Designing a nanobody against a putative Fis-like DNA-binding protein

The target was a putative Fis-like DNA-binding protein from bacteria, possibly one domain of it.

Target sequence: MTAESRMLTRDRDIDMPLPSTPDDSGRLCEHVRLAVDQYLRALDGYVANGLYEMVIQEVERPMLEAVLIYCGHNQSKAAQVLGMSRSTLRKKMSQHGLA

Starting nanobody sequence: EVQLVESGGGLVQAGGSLRLSCAASGFRVRDYTMYWYRQAPGKEREWVAAILSTGITGYADSVKGRFTISRDNSKNTVYLQMNSLKPEDTAVYYCNVYIKPFGLPGEHYWGQGTQVTVSS

This is the structural model for those sequences.
């Protein structure tokens, strides 16, 4: 039973508005699947290349951005939250235009 | 085309307040992280505040507790409320967004800036 399947259970019976598809709107894996499906359909039979890196970059930037903003752009604190070295974070920030 | 237009700058006495506006066109502010930066004479541009698409905000330590970033999605506008202003807040303030379509290079877009001058 995946985490997405469990999110469809009644254990989310709390007093808040439900989205139209609550588990789909909140699940990272479903957003990634939708993006990949749309990309593959747009290929219309052409050969795909670079998809792995493209998807990783699409996920990586918003994750880094959110953590940096949470940490007030303190790179040492952000690196700790992300579980990576400060030098690795700085390299990724440069790659994503997050200086 | 993407455009950002800042306004609301001016001359104000220390301890005073100003509200900056950034009117955006060509994209919806609700879908992106919106940034305020500032640049004082002879200094590098520095990050001031940001608001994520989710509405979560963050601030540089130097402005935390004094500045508030907000947005009005219906007006496609981002604001910076600046209270308890100090002479060191004197700078040109810039609005910024980074837009990256899937599978394409991303670009930073900047406004022209609005001058804030805080006198003692």
């Amino acid at each position: 039973m995946t985490a997405e399947s469990r999110m469809l259970t009644r254990d989310r019976d709390i007093d808040m508005p439900l989205p139209s598809t609550p588990d789909d709107s909140g699940r990272l894996c479903e957003h990634v699947r939708l993006a990949v499906d749309q990309y593959l359909r747009a290929l219309d039979g052409y050969v795909a290349n670079g998809l792995y890196e493209m998807v990783i970059q699409e996920v990586e930037r918003p994750m880094l951005e959110a953590v940096l903003i949470y940490c007030g752009h303190n790179q040492s604190k952000a690196a700790q939250v992300l579980g990576m070295s400060r030098s690795t974070l700085r390299k990724k920030m440069s790659q994503h235009g997050l200086a | 085309e993407v455009q950002l237009v800042e306004s609301g700058g001016g001359l104000v006495q220390a301890g005073g307040s100003l509200r900056l506006s950034c009117a955006a066109s060509g994209f919806r502010v609700r879908d992106y992280t919106m940034y305020w930066y500032r640049q004082a004479p002879g200094k590098e541009r520095e990050w001031v505040a940001a608001i994520l698409s989710t509405g979560i905000t963050g601030y540089a330590d130097s402005v935390k507790g004094r500045f508030t970033i907000s947005r009005d999605n219906s007006k496609n506008t981002v604001y910076l409320q600046m209270n308890s202003l100090k002479p060191e807040d004197t700078a040109v303030y810039y609005c910024n967004v980074y837009i990256k379509p899937f599978g394409l290079p991303g670009e930073h877009y900047w406004g022209q800036g609005t001058q804030v001058t805080v006198s003692s």

The site was mostly helical, combining the target's charged E58, R61 and E65, nonpolar side chains such as M54 and I69, and loop residues around G72 and G97. Numbering runs sequentially along each chain, without an antibody scheme. All structures and outcomes here came from computation, not experiment.

In the starting model, the binder's T33 and Y35 in CDR1 hydrogen-bonded to target E65. Its A50 and L52 in CDR2 rested on target I69, and its framework W47 on target G72 and H73. In CDR3, Y98 lay against target R61, K100 formed a salt bridge with target E58, F102 covered target Y39, M54 and E58, and H108 hydrogen-bonded to the backbone of target G97. A script chose the replacements, always in the binder and always starting from the running best.

Round one combined Y59V, Y98Q, K100R and F102H, and computed binding went down. The variant could not be placed reliably on the target, so its contacts were unknown. Three CDR3 contacts had been altered at once, and no single replacement could be blamed.

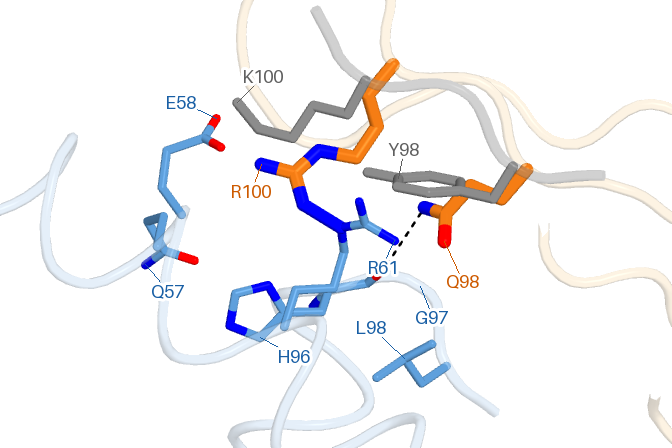
K100R and Y98Q near target E58, R61 and H96, with old side chains gray, new ones orange and target residues blue. In every panel, a dashed line is a polar contact in that particular model; the text goes by what most predictions agree on, which may be fewer bonds.

Round two, F102N with G103W, gave a better predicted binder. N102 gave up the phenylalanine's contacts and only grazed target E58. But where glycine had hardly reached the target, W103 spread across its A35, Y39, M54, V55 and E58, and added a backbone hydrogen bond to E58. The broad indole ring probably covered this largely nonpolar patch more fully, although the two changes were not separated. The pair became part of the running best.

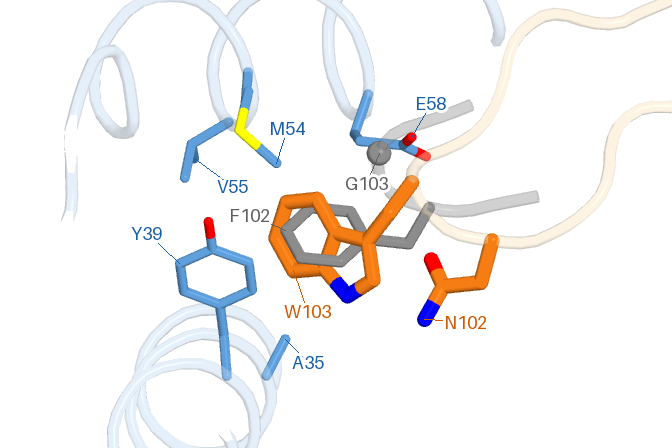
G103W and F102N beside target A35, Y39, M54, V55 and E58.

In round three, L52F and Y98E were computed to be unfavorable. F52 reached target A66 as well as I69, and E98 formed a salt bridge with target R61. However, the new carboxylate also sat near target E65, which lost its hydrogen bond to binder T33 and its packing with T33 and Y35. Repulsion between the acids may have outweighed the gains.

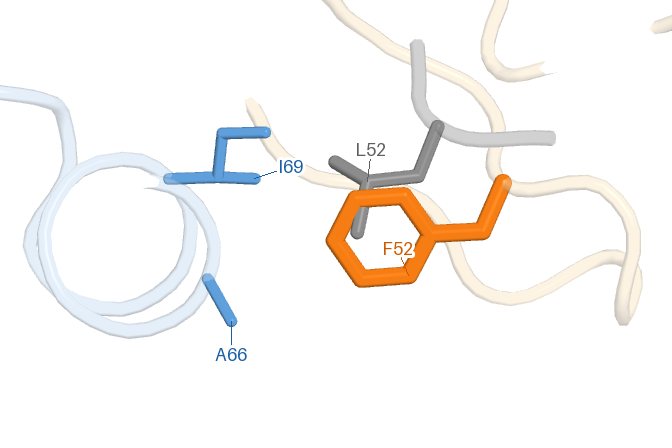
L52F beside target A66 and I69.

With Y35K and I56V in round four, computed binding went up. The binder's tyrosine had hydrogen-bonded to target E65, whereas the lysine made a salt bridge and still lay against that side chain. Neither residue at binder position 56, in CDR2, touched the target steadily, so the charge pairing was the likelier cause. Both replacements were carried forward.

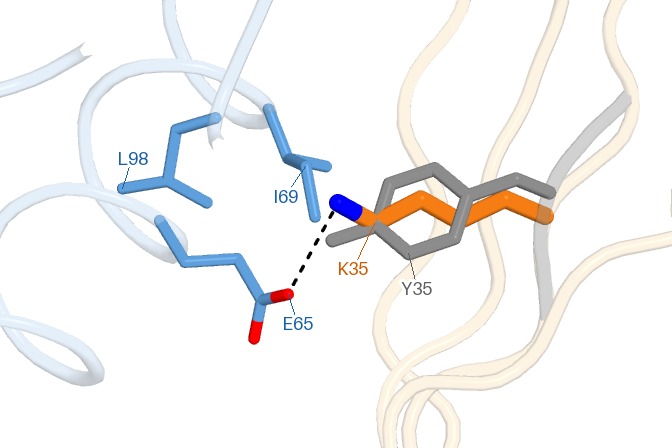
Y35K with target E65, I69 and L98.

Round five brought A50L, L52Q, Y59R and Y98F, and produced a much poorer predicted binder. No dependable bound arrangement emerged. A larger residue at binder position 50 and a polar one at 52 might have suited the nonpolar target I69 badly, but there were no new contacts to confirm this.

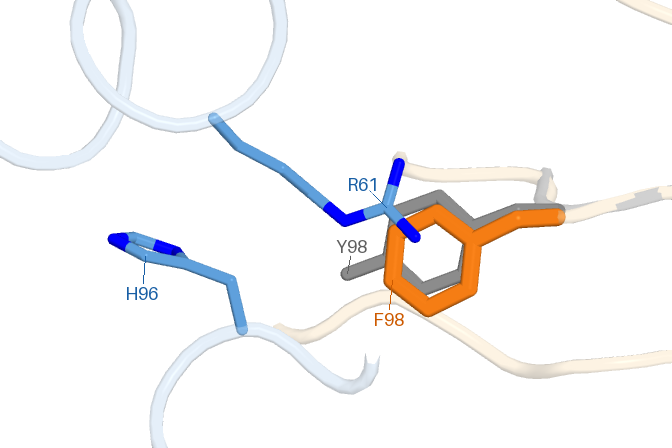
Y98F near target R61 and H96, with the variant laid onto the earlier design's pose.

Next came L52R, G58R, Y98F and W103Y in round six, and computed binding fell sharply. Again the binder's position was uncertain. Two arginines had been placed where the binder met target I69, and the ring at position 103 had shrunk. Either could have contributed, as could the loss of the hydroxyl from binder Y98.

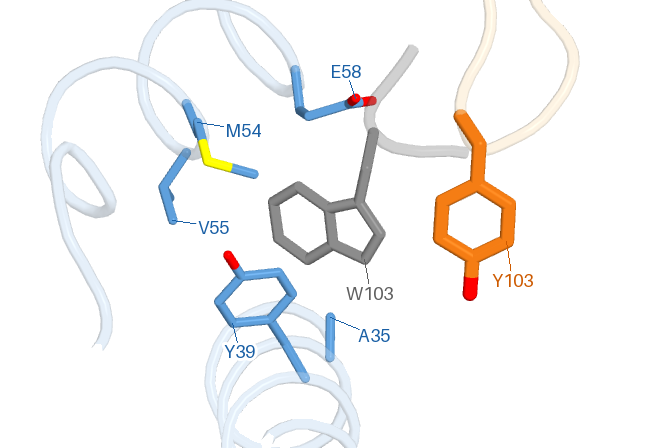
W103Y by target A35, Y39, M54, V55 and E58, with the variant laid onto the earlier design's pose.

Round seven restored two starting residues through K35Y and W103G, which was computed to be strongly unfavorable. Binder Y35 returned to a hydrogen bond with target E65 in place of the salt bridge, and G103 had no lasting contact. With position 102 now an asparagine, neither position offered a ring to the patch around target M54. A new contact between binder L52 and target A66 evidently did not compensate.

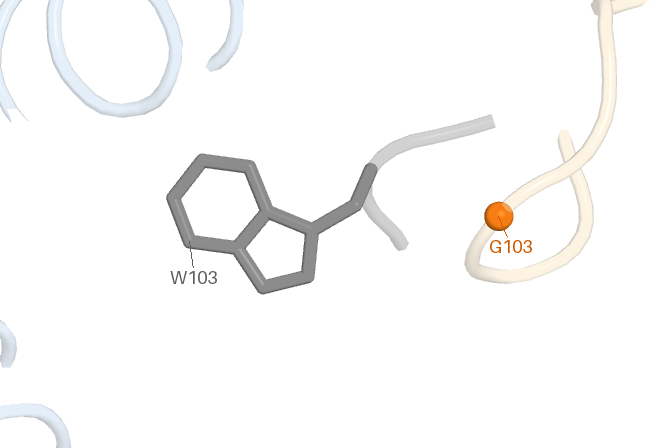
W103G with the old binder laid onto the new pose, and no target residue close enough to be drawn.

The replacements in round eight were T33N and Y98L, and the result was a far poorer predicted binder. N33 kept the hydrogen bond to target E65 but lost the threonine's close fit, while the new leucine only brushed target R61. An aromatic face can lie along an arginine in a way that leucine cannot. Both losses probably mattered more than the contact binder W103 gained with target V36.

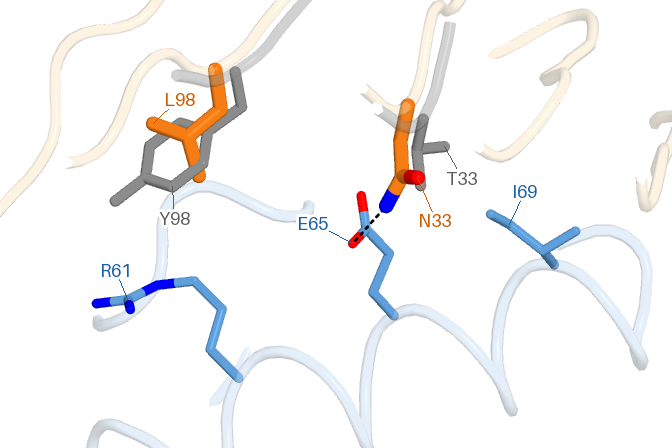
T33N and Y98L with target R61, E65 and I69.

Round nine joined L52A, Y59F, P101G and H108N, and was computed to be favorable. A52 drew back from target I69, while F59 and G101 stayed at the margins, by target G72 and E58. N108 preserved the hydrogen bond to the backbone of target G97, and the binder's framework Y37 gained a contact with target A99. These modest shifts did not clearly explain the improvement. All four entered the running best.

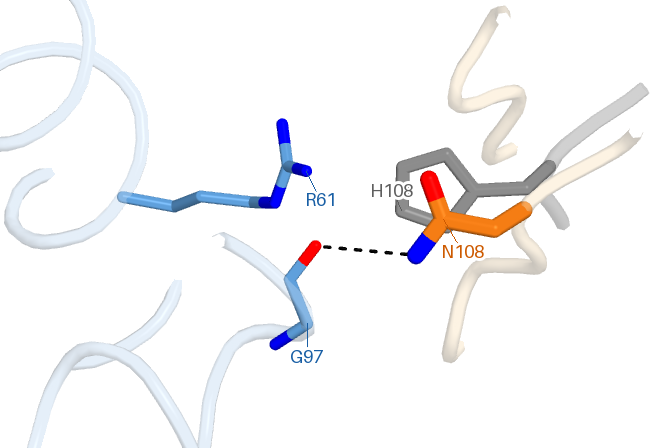
H108N near target R61 and G97.

Computed binding went down with T33I and V56A in round ten. I33 touched target E65 and I69, but had no hydroxyl to hydrogen-bond to the glutamate, and A56 lost a faint contact with I69. Binder K35 no longer lay snugly on E65, and the links from binder Y37 and N108 to target A99 and G97 disappeared. Together with round eight, this suggested that position 33 needed both threonine's hydroxyl and its shape.

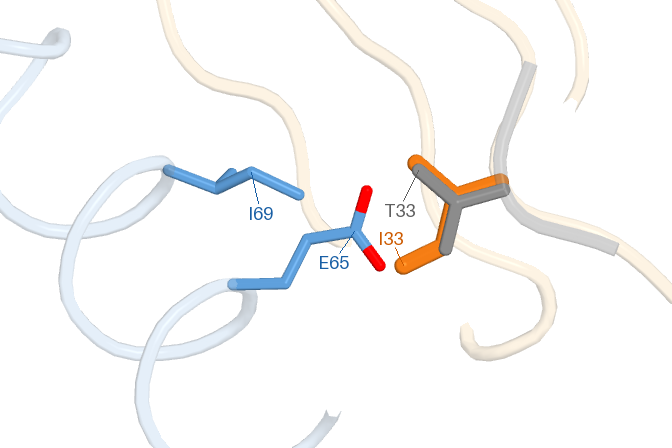
T33I beside target E65 and I69.

Round eleven, K35Y with F59Y, yielded a poorer predicted binder. Binder position 59 skimmed target G72 either way. Tyrosine at 35 removed a like-charge encounter with target R61, but traded the E65 salt bridge for a hydrogen bond, and binder W47 slipped off target I69. The salt bridge seemed to be worth the nearby repulsion.

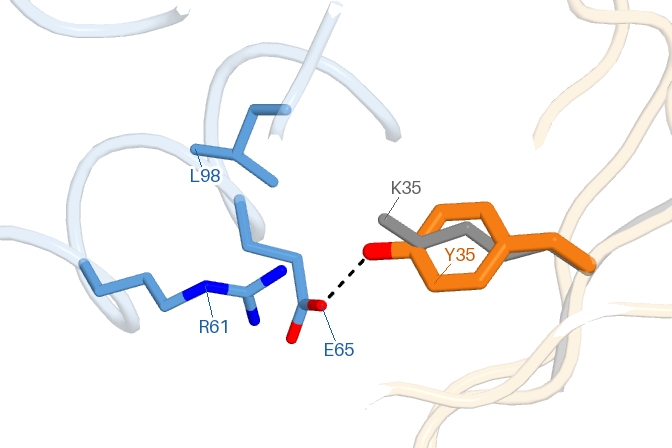
K35Y among target R61, E65 and L98.

F59G and N102F, in round twelve, were computed to be unfavorable. G59 remained peripheral, and the restored F102 found target A35 rather than its original partners. Meanwhile binder W103 lost its backbone hydrogen bond to target E58, and binder Y37 left target A99. A second ring next to the tryptophan may have disturbed how the loop sat.

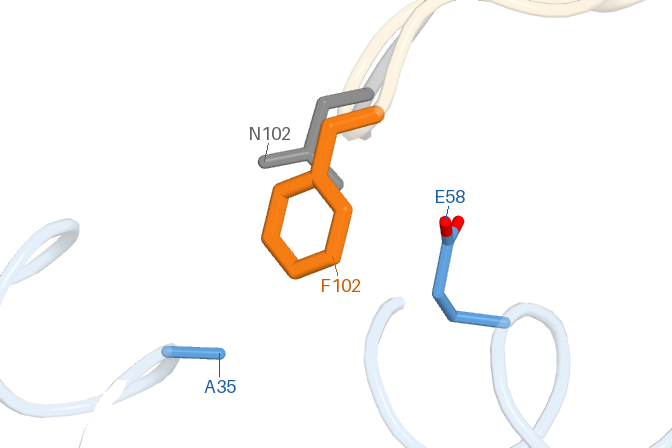
N102F near target A35 and E58.

Round thirteen introduced N102H and W103M, and computed binding dropped. H102 made no consistent contact. M103 still reached target Y39 and M54, but lost A35, V55 and E58, including the backbone hydrogen bond. A slender nonpolar chain apparently could not stand in for the wide, flat indole.

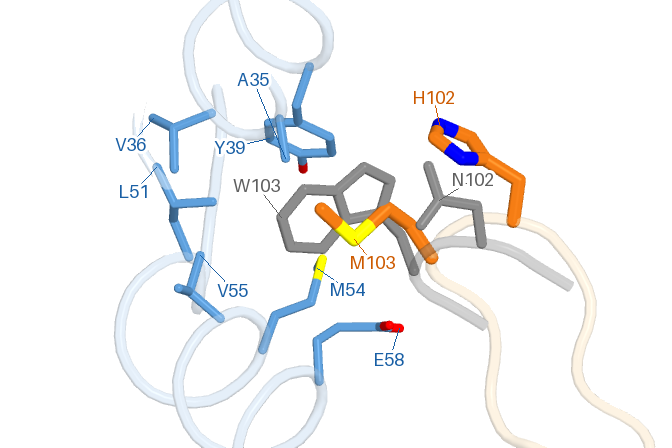
W103M and N102H by target A35, Y39, M54, V55 and E58.

In round fourteen, A52T, G101P, N102R and W103G made a poorer predicted binder. T52 touched target I69 as lightly as alanine had, while binder positions 101 to 103 all ceased to make stable contact. Losing the tryptophan's coverage was the most plausible cause, though it was not isolated.

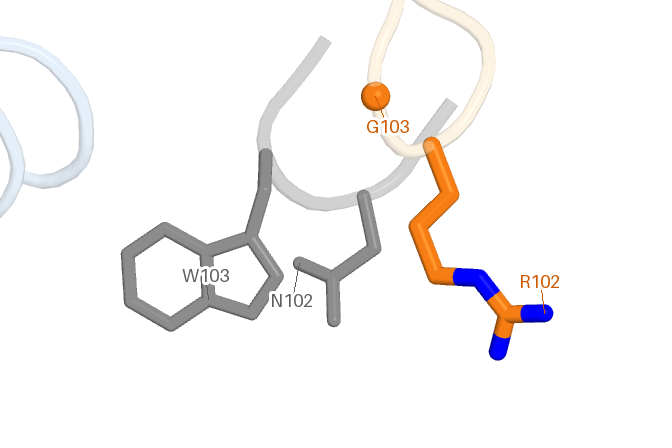
W103G and N102R with the old binder laid onto the new pose, and no target residue near enough to be drawn.

For V56Y and Y98D in round fifteen, computed binding went down steeply. Y56 gained contacts with target I69 and Y70, and D98 formed a salt bridge with target R61. Binder K35 was relieved of its like-charge encounter with R61, but binder K100 now pressed against that arginine, and the links to target G97 and A99 were lost. As in round three, an acid at binder position 98 found its partner while contacts elsewhere gave way.

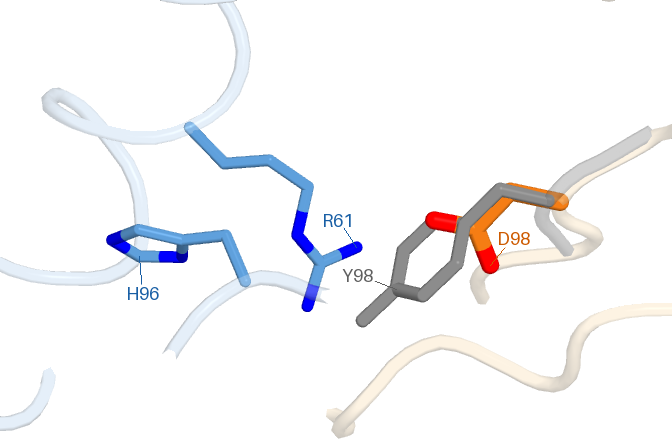
Y98D near target R61 and H96.

Round sixteen combined A50E, F59Y, Y98V and N108D, and was computed to be highly unfavorable. The variant had no trustworthy placement. It put an acid where the binder had met the nonpolar target I69, removed the ring beside target R61, and left binder position 108 without a side-chain hydrogen-bond donor. Their separate effects could not be told apart.

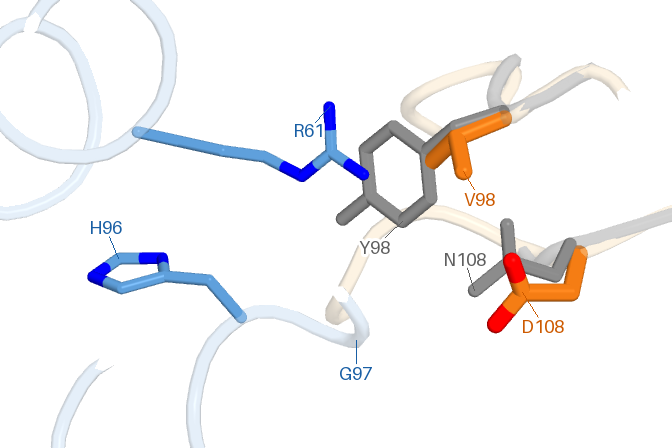
N108D and Y98V near target R61, H96 and G97, with the variant laid onto the earlier design's pose.

The best design overall was the one from round nine, carrying Y35K, L52A, I56V, Y59F, P101G, F102N, G103W and H108N. It was a far better predicted binder than the start, though its modelled interface was only moderately confident.

Final sequence: EVQLVESGGGLVQAGGSLRLSCAASGFRVRDYTMKWYRQAPGKEREWVAAIASTGVTGFADSVKGRFTISRDNSKNTVYLQMNSLKPEDTAVYYCNVYIKGNWLPGENYWGQGTQVTVSS

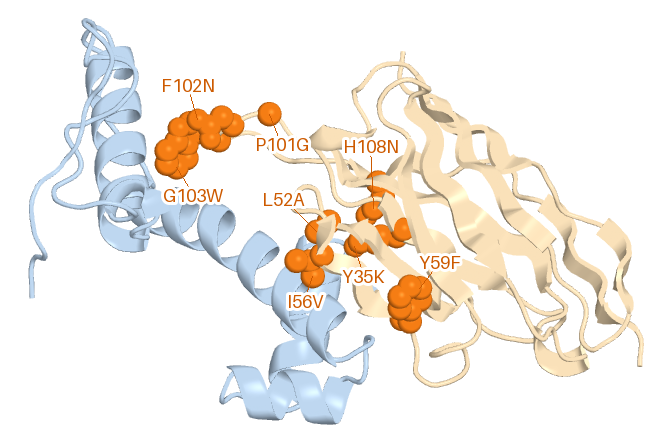
The final complex, with the target pale blue, the binder pale orange and side chains that differ from the start as orange spheres.

What, then, did this target want? The predictions favored a tryptophan at binder position 103, covering target A35, Y39, M54, V55 and E58, with asparagine rather than a second ring beside it. They favored binder T33 and K35 on target E65, and retained the salt bridge from binder K100 to target E58. They also favored tyrosine at binder position 98 against target R61: every variant that replaced it did worse, although each had other changes too.

Around that core, the best model kept the binder's W47 and small A50 on target I69, its Y37 on target A99, and a hydrogen-bond donor at position 108 for the backbone of target G97. The predictions argued against shrinking W103, against an acid at binder position 98 despite the salt bridge on offer, and, more tentatively, against charged side chains facing target I69.